A tyrosine on an exposed strand lies at the center of this site on a methyltransferase family protein from an unclassified Rhizobium, and a 94-residue minibinder is modelled around it. All structures and outcomes here are computed predictions, with no binding measurements behind them.

Target sequence: MPGRGFDLWYSRLVLQHNPPPVTLSILEKAFSGLPPHGVAIVHVRTHEDGYSFKVADYLKGGFKLDMEMHSTPQHSILELADKTGCRLFELHEEPGHIDNVTSIFVFVKK

Starting binder: SMTPEQRVRRILRAFVKAMRENGVPVDRFFKLEPVEDDPDDPDSDPDGFAISIRGFIELVDELFKKDPDKLFTVMDALLEKFGIRVQFNLSDNQ

Computed backbone of the complex, before any changes:
């Protein structure tokens, strides 16, 4: 929809059910659409031991009817934010898990 | 010009204020810390409270789980009263 973007874009627990390219596409739209000084709060799984994503393998495996769980690397999210003019304000990791990590990013659009 | 910290704090305080004004018992269920009035901050509120990012996430989670229609009412109030347009992407799983 044309017009002013969101002053606050917030996502929690949703993005991690998408494969990384889809998550990054969603975030690119969100970050690109933030107006100056807009804020994005992103809560998403960013690491899991043994997790690896390959598009060809994913497409061969077909689609699931139940909820998938994916991990999108922190560096990819940070690179995307920089590319779209967002400054990282805070980064927190959920406590208590060494083998899988959920991160909370707070970005502010320049 | 507003710093990133001031912008984030403004949005979070407006959210908490809108929740209170619409009957969400934030004070009863969450620890909010009073903030000192800062005359150099245009959004300073002598009755204001500080909330961390983690505290904000917990508050949104709790409201969404217990009364999601109230969350939408609060979002409408944010836009109408504070000019703050928000989008929440939330899951009731996990």
């Amino acid at each position: 929809m044309p017009g002013r973007g969101f002053d606050l874009w917030y996502s929690r627990l949703v993005l991690q059910h998408n494969p990384p390219p889809v998550t990054l596409s969603i975030l690119e739209k969100a970050f690109s659409g933030l107006p100056p000084h807009g804020v994005a709060i992103v809560h998403v799984r960013t690491h899991e031991d043994g997790y690896s994503f390959k598009v060809a393998d994913y497409l061969k495996g077909g689609f699931k009817l139940d909820m998938e769980m994916h991990s999108t690397p922190q560096h990819s999210i940070l690179e995307l934010a920089d590319k779209t003019g967002c400054r990282l304000f805070e980064l927190h990791e959920e406590p208590g898990h060494i083998d899988n990590v959920t991160s909370i990013f707070v970005f502010v659009k320049k | 010009s507003m710093t990133p910290e001031q912008r984030v704090r403004r949005i979070l305080r407006a959210f908490v204020k809108a929740m209170r004004e619409n009957g969400v018992p934030v004070d009863r269920f969450f620890k909010l810390e009073p903030v000192e009035d800062d005359p150099d901050d245009p959004d300073s509120d002598p009755d204001g409270f500080a909330i961390s990012i983690r505290g904000f996430i917990e508050l949104v989670d709790e409201l969404f789980k217990k009364d999601p229609d109230k969350l939408f009412t609060v979002m409408d109030a944010l836009l109408e009263k504070f000019g703050i347009r928000v989008q929440f992407n939330l899951s009731d799983n996990q």

The tyrosine is target Tyr10. Binder residues 85 to 89 pair through their backbone with target residues 7 to 12. The binder's second helix covers target Tyr10, Ile41, Ile104 and Val106, and its Asp61 forms a salt bridge with target Arg12. Its first helix lies across target Leu8, Val39 and Phe89. Each binder mutant is compared with the parent sequence, the best design up to that point.

The Pro4Tyr/Ile57Tyr mutant ranks far worse than the starting binder. Tyr4 adds a hydrogen bond to target Arg87, while Tyr57, in the second helix, reaches target His43 and bonds to Glu94. Binder Asn89 loses a hydrogen bond to the Tyr10 backbone. The rings may be too bulky despite their added contacts, but their effects cannot be separated.

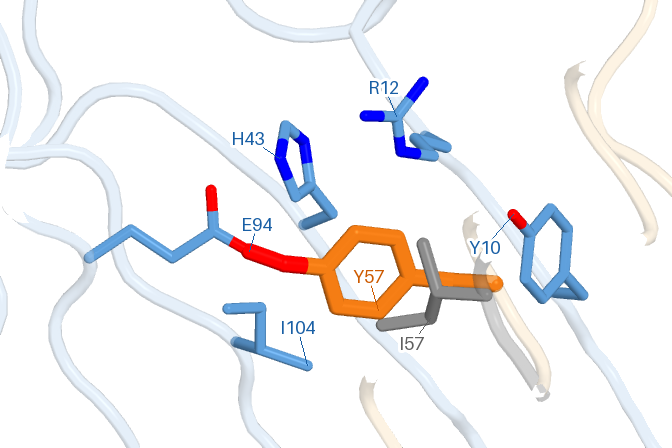
Ile57Tyr is shown near target Tyr10, Arg12, His43, Glu94 and Ile104, with the old side chain gray, the new one orange and target residues blue. Each close-up shows one of several predicted models, with close polar atoms joined by dashes; the text goes by what most predictions agree on, which may be fewer bonds.

Phe88Val with Asn93Ser ranks better and becomes the parent sequence. The smaller strand residue still touches target Tyr10, while loop residue 93 goes from resting on target Met67 to grazing it and His17. Binder Phe15 replaces Phe56 against target Leu8. Repacking may help, although the contacts single out neither substitution.

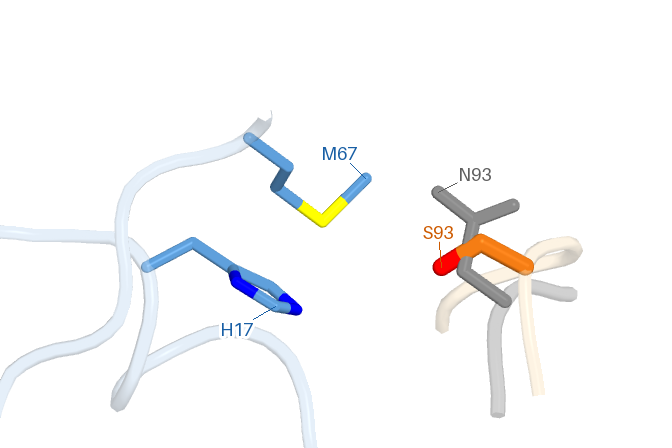
Asn93Ser is shown with target His17 and Met67.

Predicted affinity falls with Arg54Gln, Arg85Glu and Ser93Asp. Helix residue 54 trades a hydrogen bond to the target Glu93 backbone for one to His92, Glu85 keeps the strand pairing, and Asp93 bonds to target His17. The shift toward negative charge may be unfavorable near target Asp7 and Glu94.

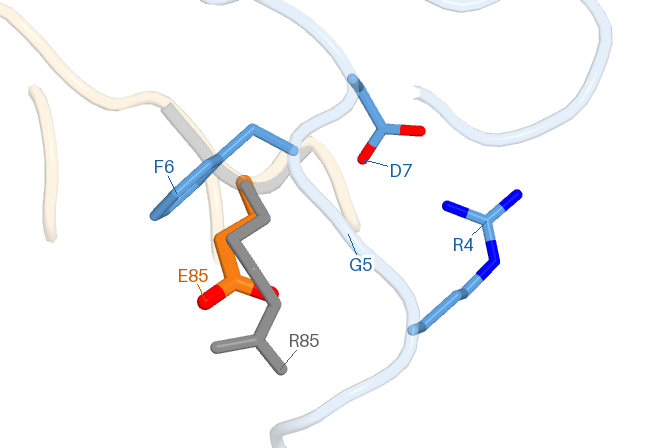
Arg85Glu is shown beside target Arg4, Gly5, Phe6 and Asp7.

Met2Leu with Gln87Phe is predicted to be harmless, and the parent sequence stands. Residue 2 has no stable target contact in either form. Phe87, like glutamine, lies against target Phe6 and Trp9 and keeps the backbone pairing.

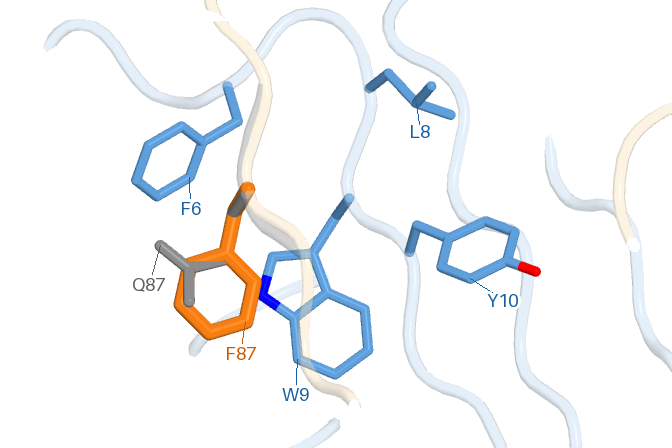
Gln87Phe is shown with target Phe6, Leu8, Trp9 and Tyr10.

The Arg54Glu/Gln87Asn/Ser91Gly mutant scores level with the parent sequence. Glu54 bonds to target His92 in place of Glu93, and Asn87 preserves the strand contacts. In the following loop, Gly91 gains a backbone hydrogen bond to target Arg12, which serine only brushes.

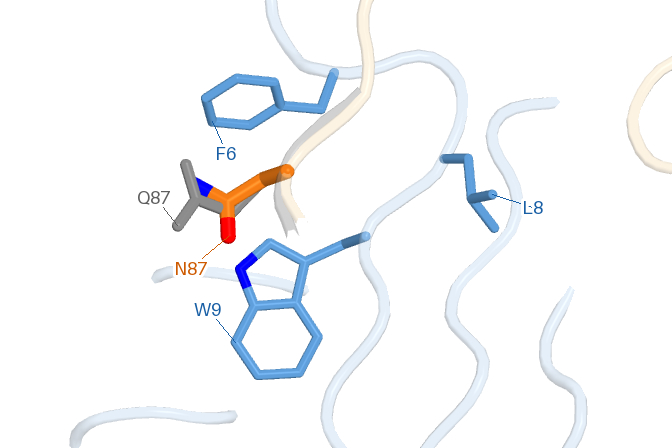
Gln87Asn is shown with target Phe6, Leu8 and Trp9.

Pairing Met2Leu with Ser91Gly leaves predicted affinity about the same. Leu2 finds no lasting partner, and Gly91 again bonds to the target Arg12 backbone, so this bond appears insufficient to improve the design.

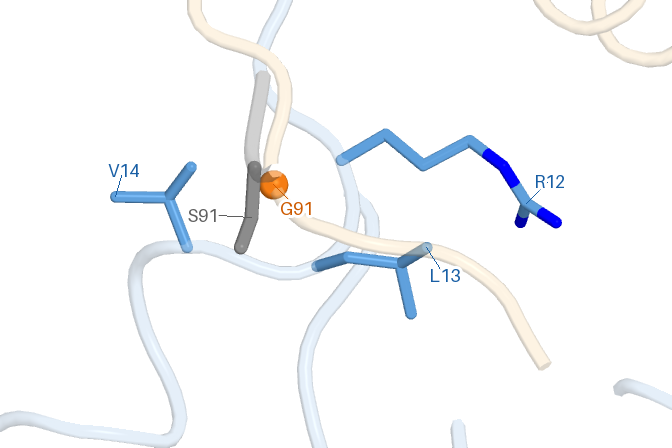
Ser91Gly is shown near target Arg12, Leu13 and Val14.

Ile53Leu with Gln87His makes little difference to the ranking. Leu53, in the second helix, retains target Val106 and picks up Ile41 as binder Phe56 loses it, perhaps an even exchange. His87 keeps the contacts of glutamine, suggesting that this position matters mainly for its backbone.

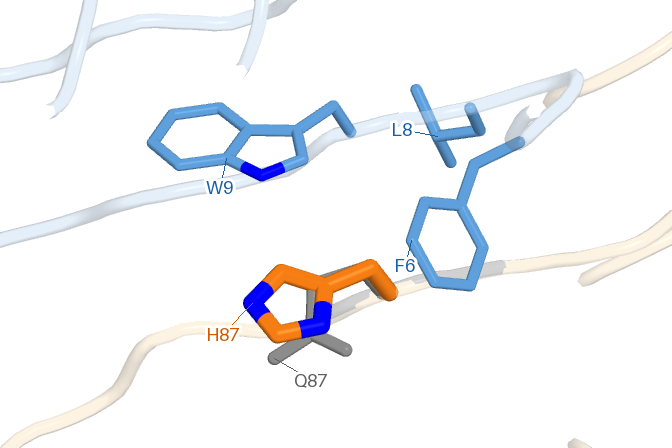
Gln87His is shown with target Phe6, Leu8 and Trp9.

Together, Phe56Tyr, Leu90Ala and Ser93His score far below the parent sequence. Tyr56 still meets target Tyr10 and Ile41 but brings a hydroxyl into a largely nonpolar patch. Ala90 gives up leucine's packing against target Tyr10 and Arg12, and His93 only skims target Leu13. Either a buried polar group or the lost packing could be costly.

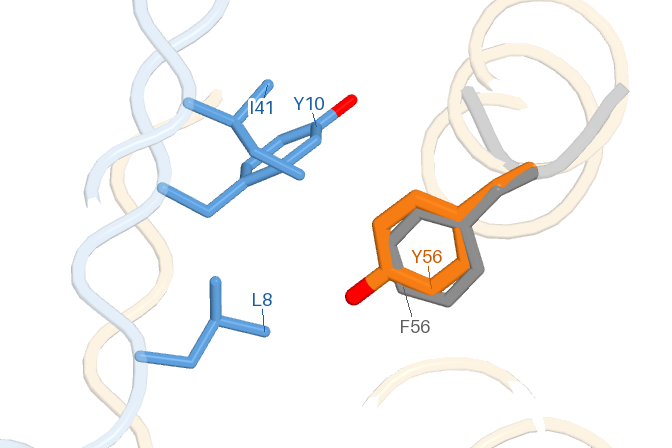
Phe56Tyr is shown among target Leu8, Tyr10 and Ile41.

The strand substitutions Arg85Asp, Val86Leu and Asn89Tyr are predicted to destabilize the complex severely. Backbone pairing persists, Leu86 still touches target Leu8, and Tyr89 gains target Trp9 while losing asparagine's extra bond to the Tyr10 backbone. These modest changes hardly explain the result, although aspartate and leucine generally favor strands less than the residues they replace.

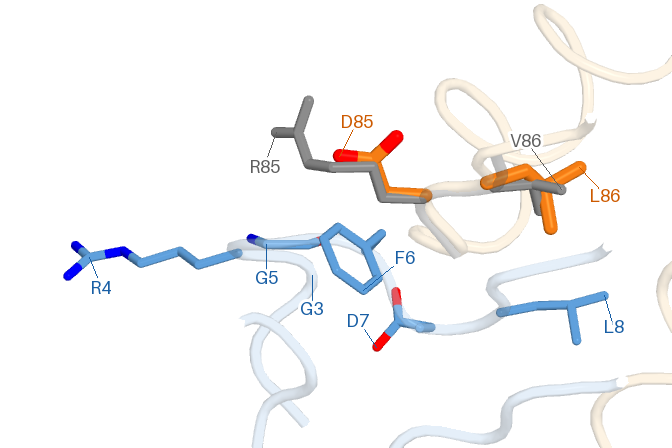
Arg85Asp and Val86Leu are shown along target Gly3 to Leu8.

With Phe56Met, Val86Ile and Val88Ile, predicted affinity falls steeply. Met56 keeps target Tyr10 but loses Ile41. The isoleucines retain the valines' contacts with target Leu8 and Tyr10, while binder Phe15 leaves Leu8. Losing the ring, enlarging the strand side chains, or both may disturb this hydrophobic cluster.

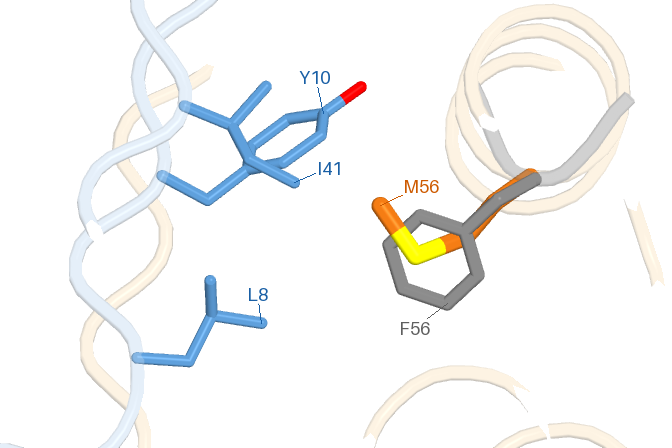
Phe56Met is shown among target Leu8, Tyr10 and Ile41.

The Leu12Val/Arg85Gly/Ser91Met mutant ranks worse. Val12, in the first helix, loses a marginal contact with target Ile41, and Gly85 keeps its backbone bonds but has no side chain to cover target Phe6. Met91 gains packing against target Val14, His17 and Met67, which apparently cannot offset those losses or glycine's flexibility.

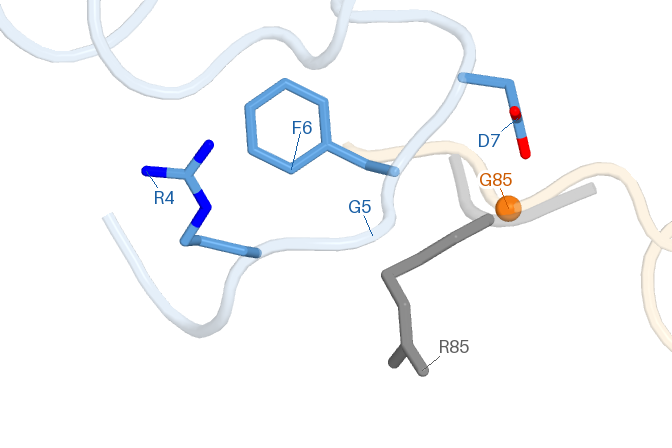
Arg85Gly is shown beside target Arg4, Gly5, Phe6 and Asp7.

Glu5Arg with Ile57Ala is predicted to be harmful. Residue 5 rests on target Phe89 with either charge. Ala57 loses target Ile104 and scarcely reaches Tyr10 and Arg12, while binder Phe56 slips off target Ile41. An underfilled interface is a plausible cause, though the charge reversal may contribute.

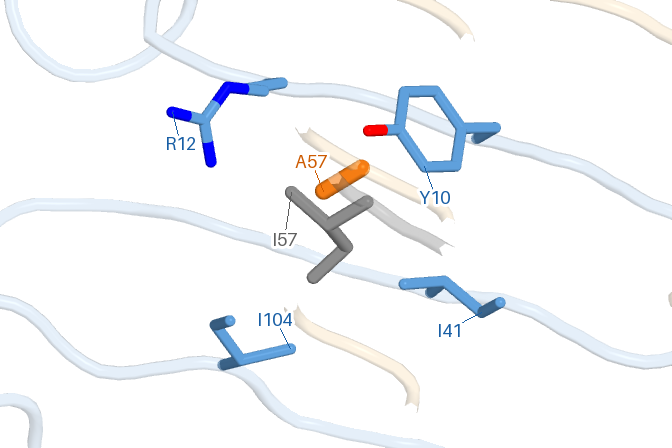
Ile57Ala is shown with target Tyr10, Arg12, Ile41 and Ile104.

Combining Glu5Asp, Phe15Tyr and Ser91Asp gives a mutant that ranks much worse. In the first helix, Asp5 and Tyr15 keep their contacts with target Phe89 and Leu8, respectively. Asp91 settles against target Leu13 and Val14 and bonds to His17. No lost contact explains the drop, which may reflect placing polar groups against nonpolar side chains.

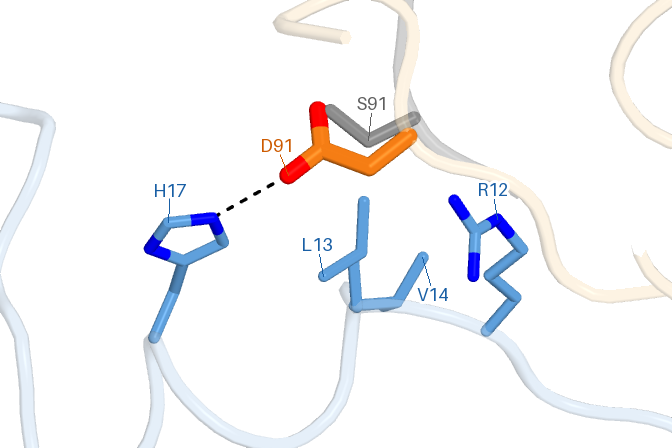
Ser91Asp is shown near target Arg12, Leu13, Val14 and His17.

Lys31Pro with Gln94Asn is neutral in the predictions. Loop residue 31 has no stable target contact before or after, and shortening the last residue loosens an apparently dispensable contact with target Leu13.

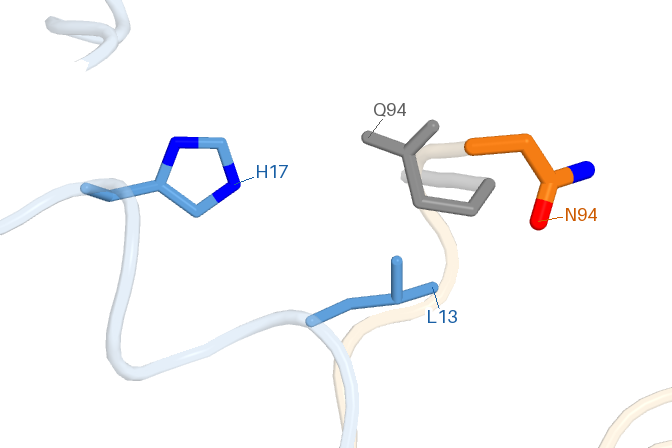
Gln94Asn is shown with target Leu13 and His17.

The Leu12Met/Val88Thr mutant scores below the parent sequence. Met12 loses leucine's faint contact with target Ile41, and Thr88 largely withdraws from target Tyr10. Threonine resembles valine in shape, so its hydroxyl may be the liability, although the change at 12 could also matter.

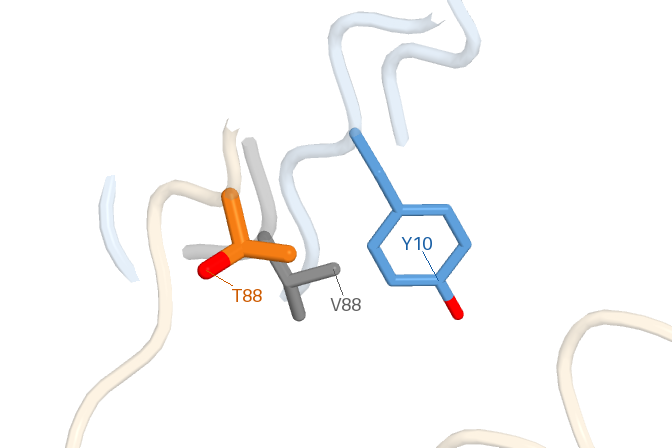
Val88Thr is shown beside target Tyr10.

Val60Trp, Gln87Phe and Asn89Trp together lower predicted affinity. Trp60 stays on target Tyr10, and Phe87 keeps the usual contacts. Trp89 reaches target Val14, Leu15 and Ile26 but gives up Ser11 and the extra bond to Tyr10. Binder Phe15 also loses target Leu8. Since Phe87 is tolerated alongside Met2Leu, crowding by one or both tryptophans seems the likelier cause.

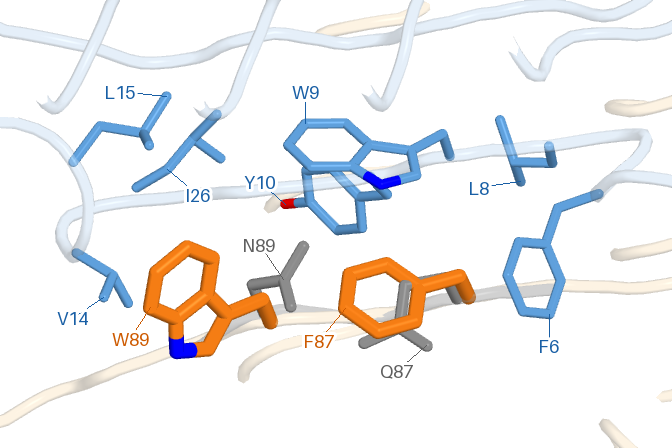
Asn89Trp and Gln87Phe are shown with target Phe6, Trp9, Tyr10, Val14, Leu15 and Ile26.

Pro4Asp, Gln87Phe and Ser91Gly are predicted to stabilize the complex, and all three enter the parent sequence. Where proline touches only target Val108, Asp4 also meets target Phe89 and forms a salt bridge with target Arg87. Phe87 keeps the strand contacts, and Gly91 bonds to the target Arg12 backbone. The latter two substitutions also occur in neutral mutants, making the salt bridge an attractive explanation, but Pro4Asp is untested alone.

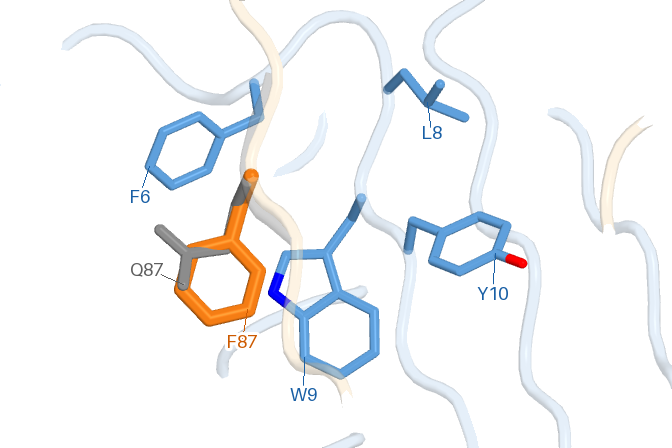
Gln87Phe is shown against target Phe6, Leu8, Trp9 and Tyr10.

Met75Arg with Val88Phe ranks about even with the new parent sequence. Residue 75, in the third helix, has no stable target contact either way. Restoring Phe88 firms up a now marginal contact with target Tyr10, and binder Phe56 regains target Leu8, so valine does not appear essential in this background.

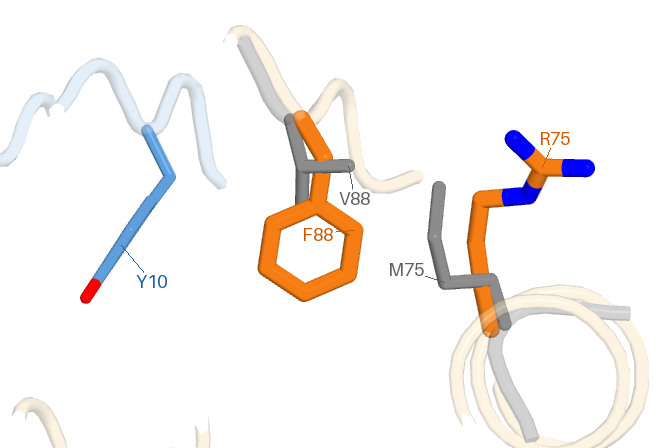
Val88Phe and Met75Arg are shown with target Tyr10.

Predicted affinity holds steady with Arg7Ala and Gly48Tyr. Ala7, in the first helix, still touches target His37 without arginine's hydrogen bond, and binder Met2 now meets that histidine too. Loop residue 48 remains without a stable target contact.

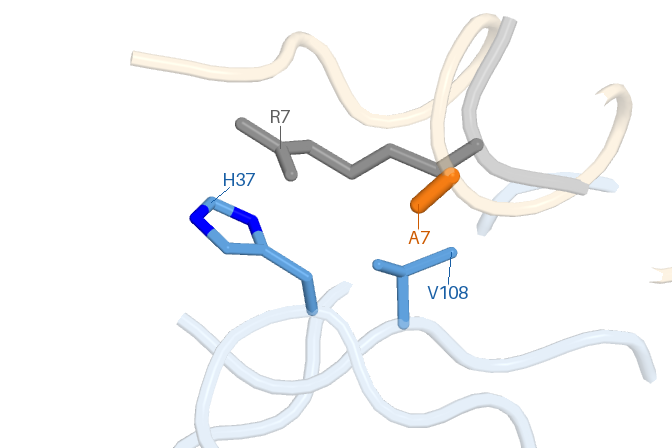
Arg7Ala is shown near target His37 and Val108.

The best design overall carries Pro4Asp, Gln87Phe, Phe88Val, Ser91Gly and Asn93Ser. It ranks better than the starting binder, and its interface is predicted with confidence.

Final binder: SMTDEQRVRRILRAFVKAMRENGVPVDRFFKLEPVEDDPDDPDSDPDGFAISIRGFIELVDELFKKDPDKLFTVMDALLEKFGIRVFVNLGDSQ

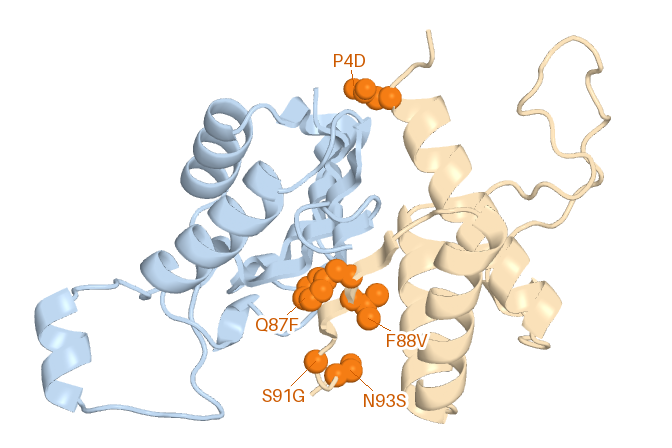
The final complex is shown with the target pale blue, the binder pale orange and side chains that differ from the start as orange spheres.

For this target, the predictions favor a binder strand that pairs with target residues 7 to 12, backed by closely fitted nonpolar side chains around target Leu8, Tyr10 and Ile41. On the binder, that means phenylalanine at 15 and 56, isoleucine at 57, valine at 60 and 86, leucine at 90, and valine or phenylalanine at 88. At the rim, the favored design sets Asp4 and Asp61 against target Arg87 and Arg12, keeps Arg85 over target Phe6, and has a compact Asn89. Binder position 87 accepts amide or aromatic side chains, and Gly91 extends the backbone pairing.

The predictions disfavor designs that add hydroxyls or bulky rings to the central cluster, trim binder positions 57 or 90 to alanine, or place an acid or glycine at 85. Each of these preferences is inferred from substitutions made in combination. Additional contacts alone are a poor guide to predicted affinity.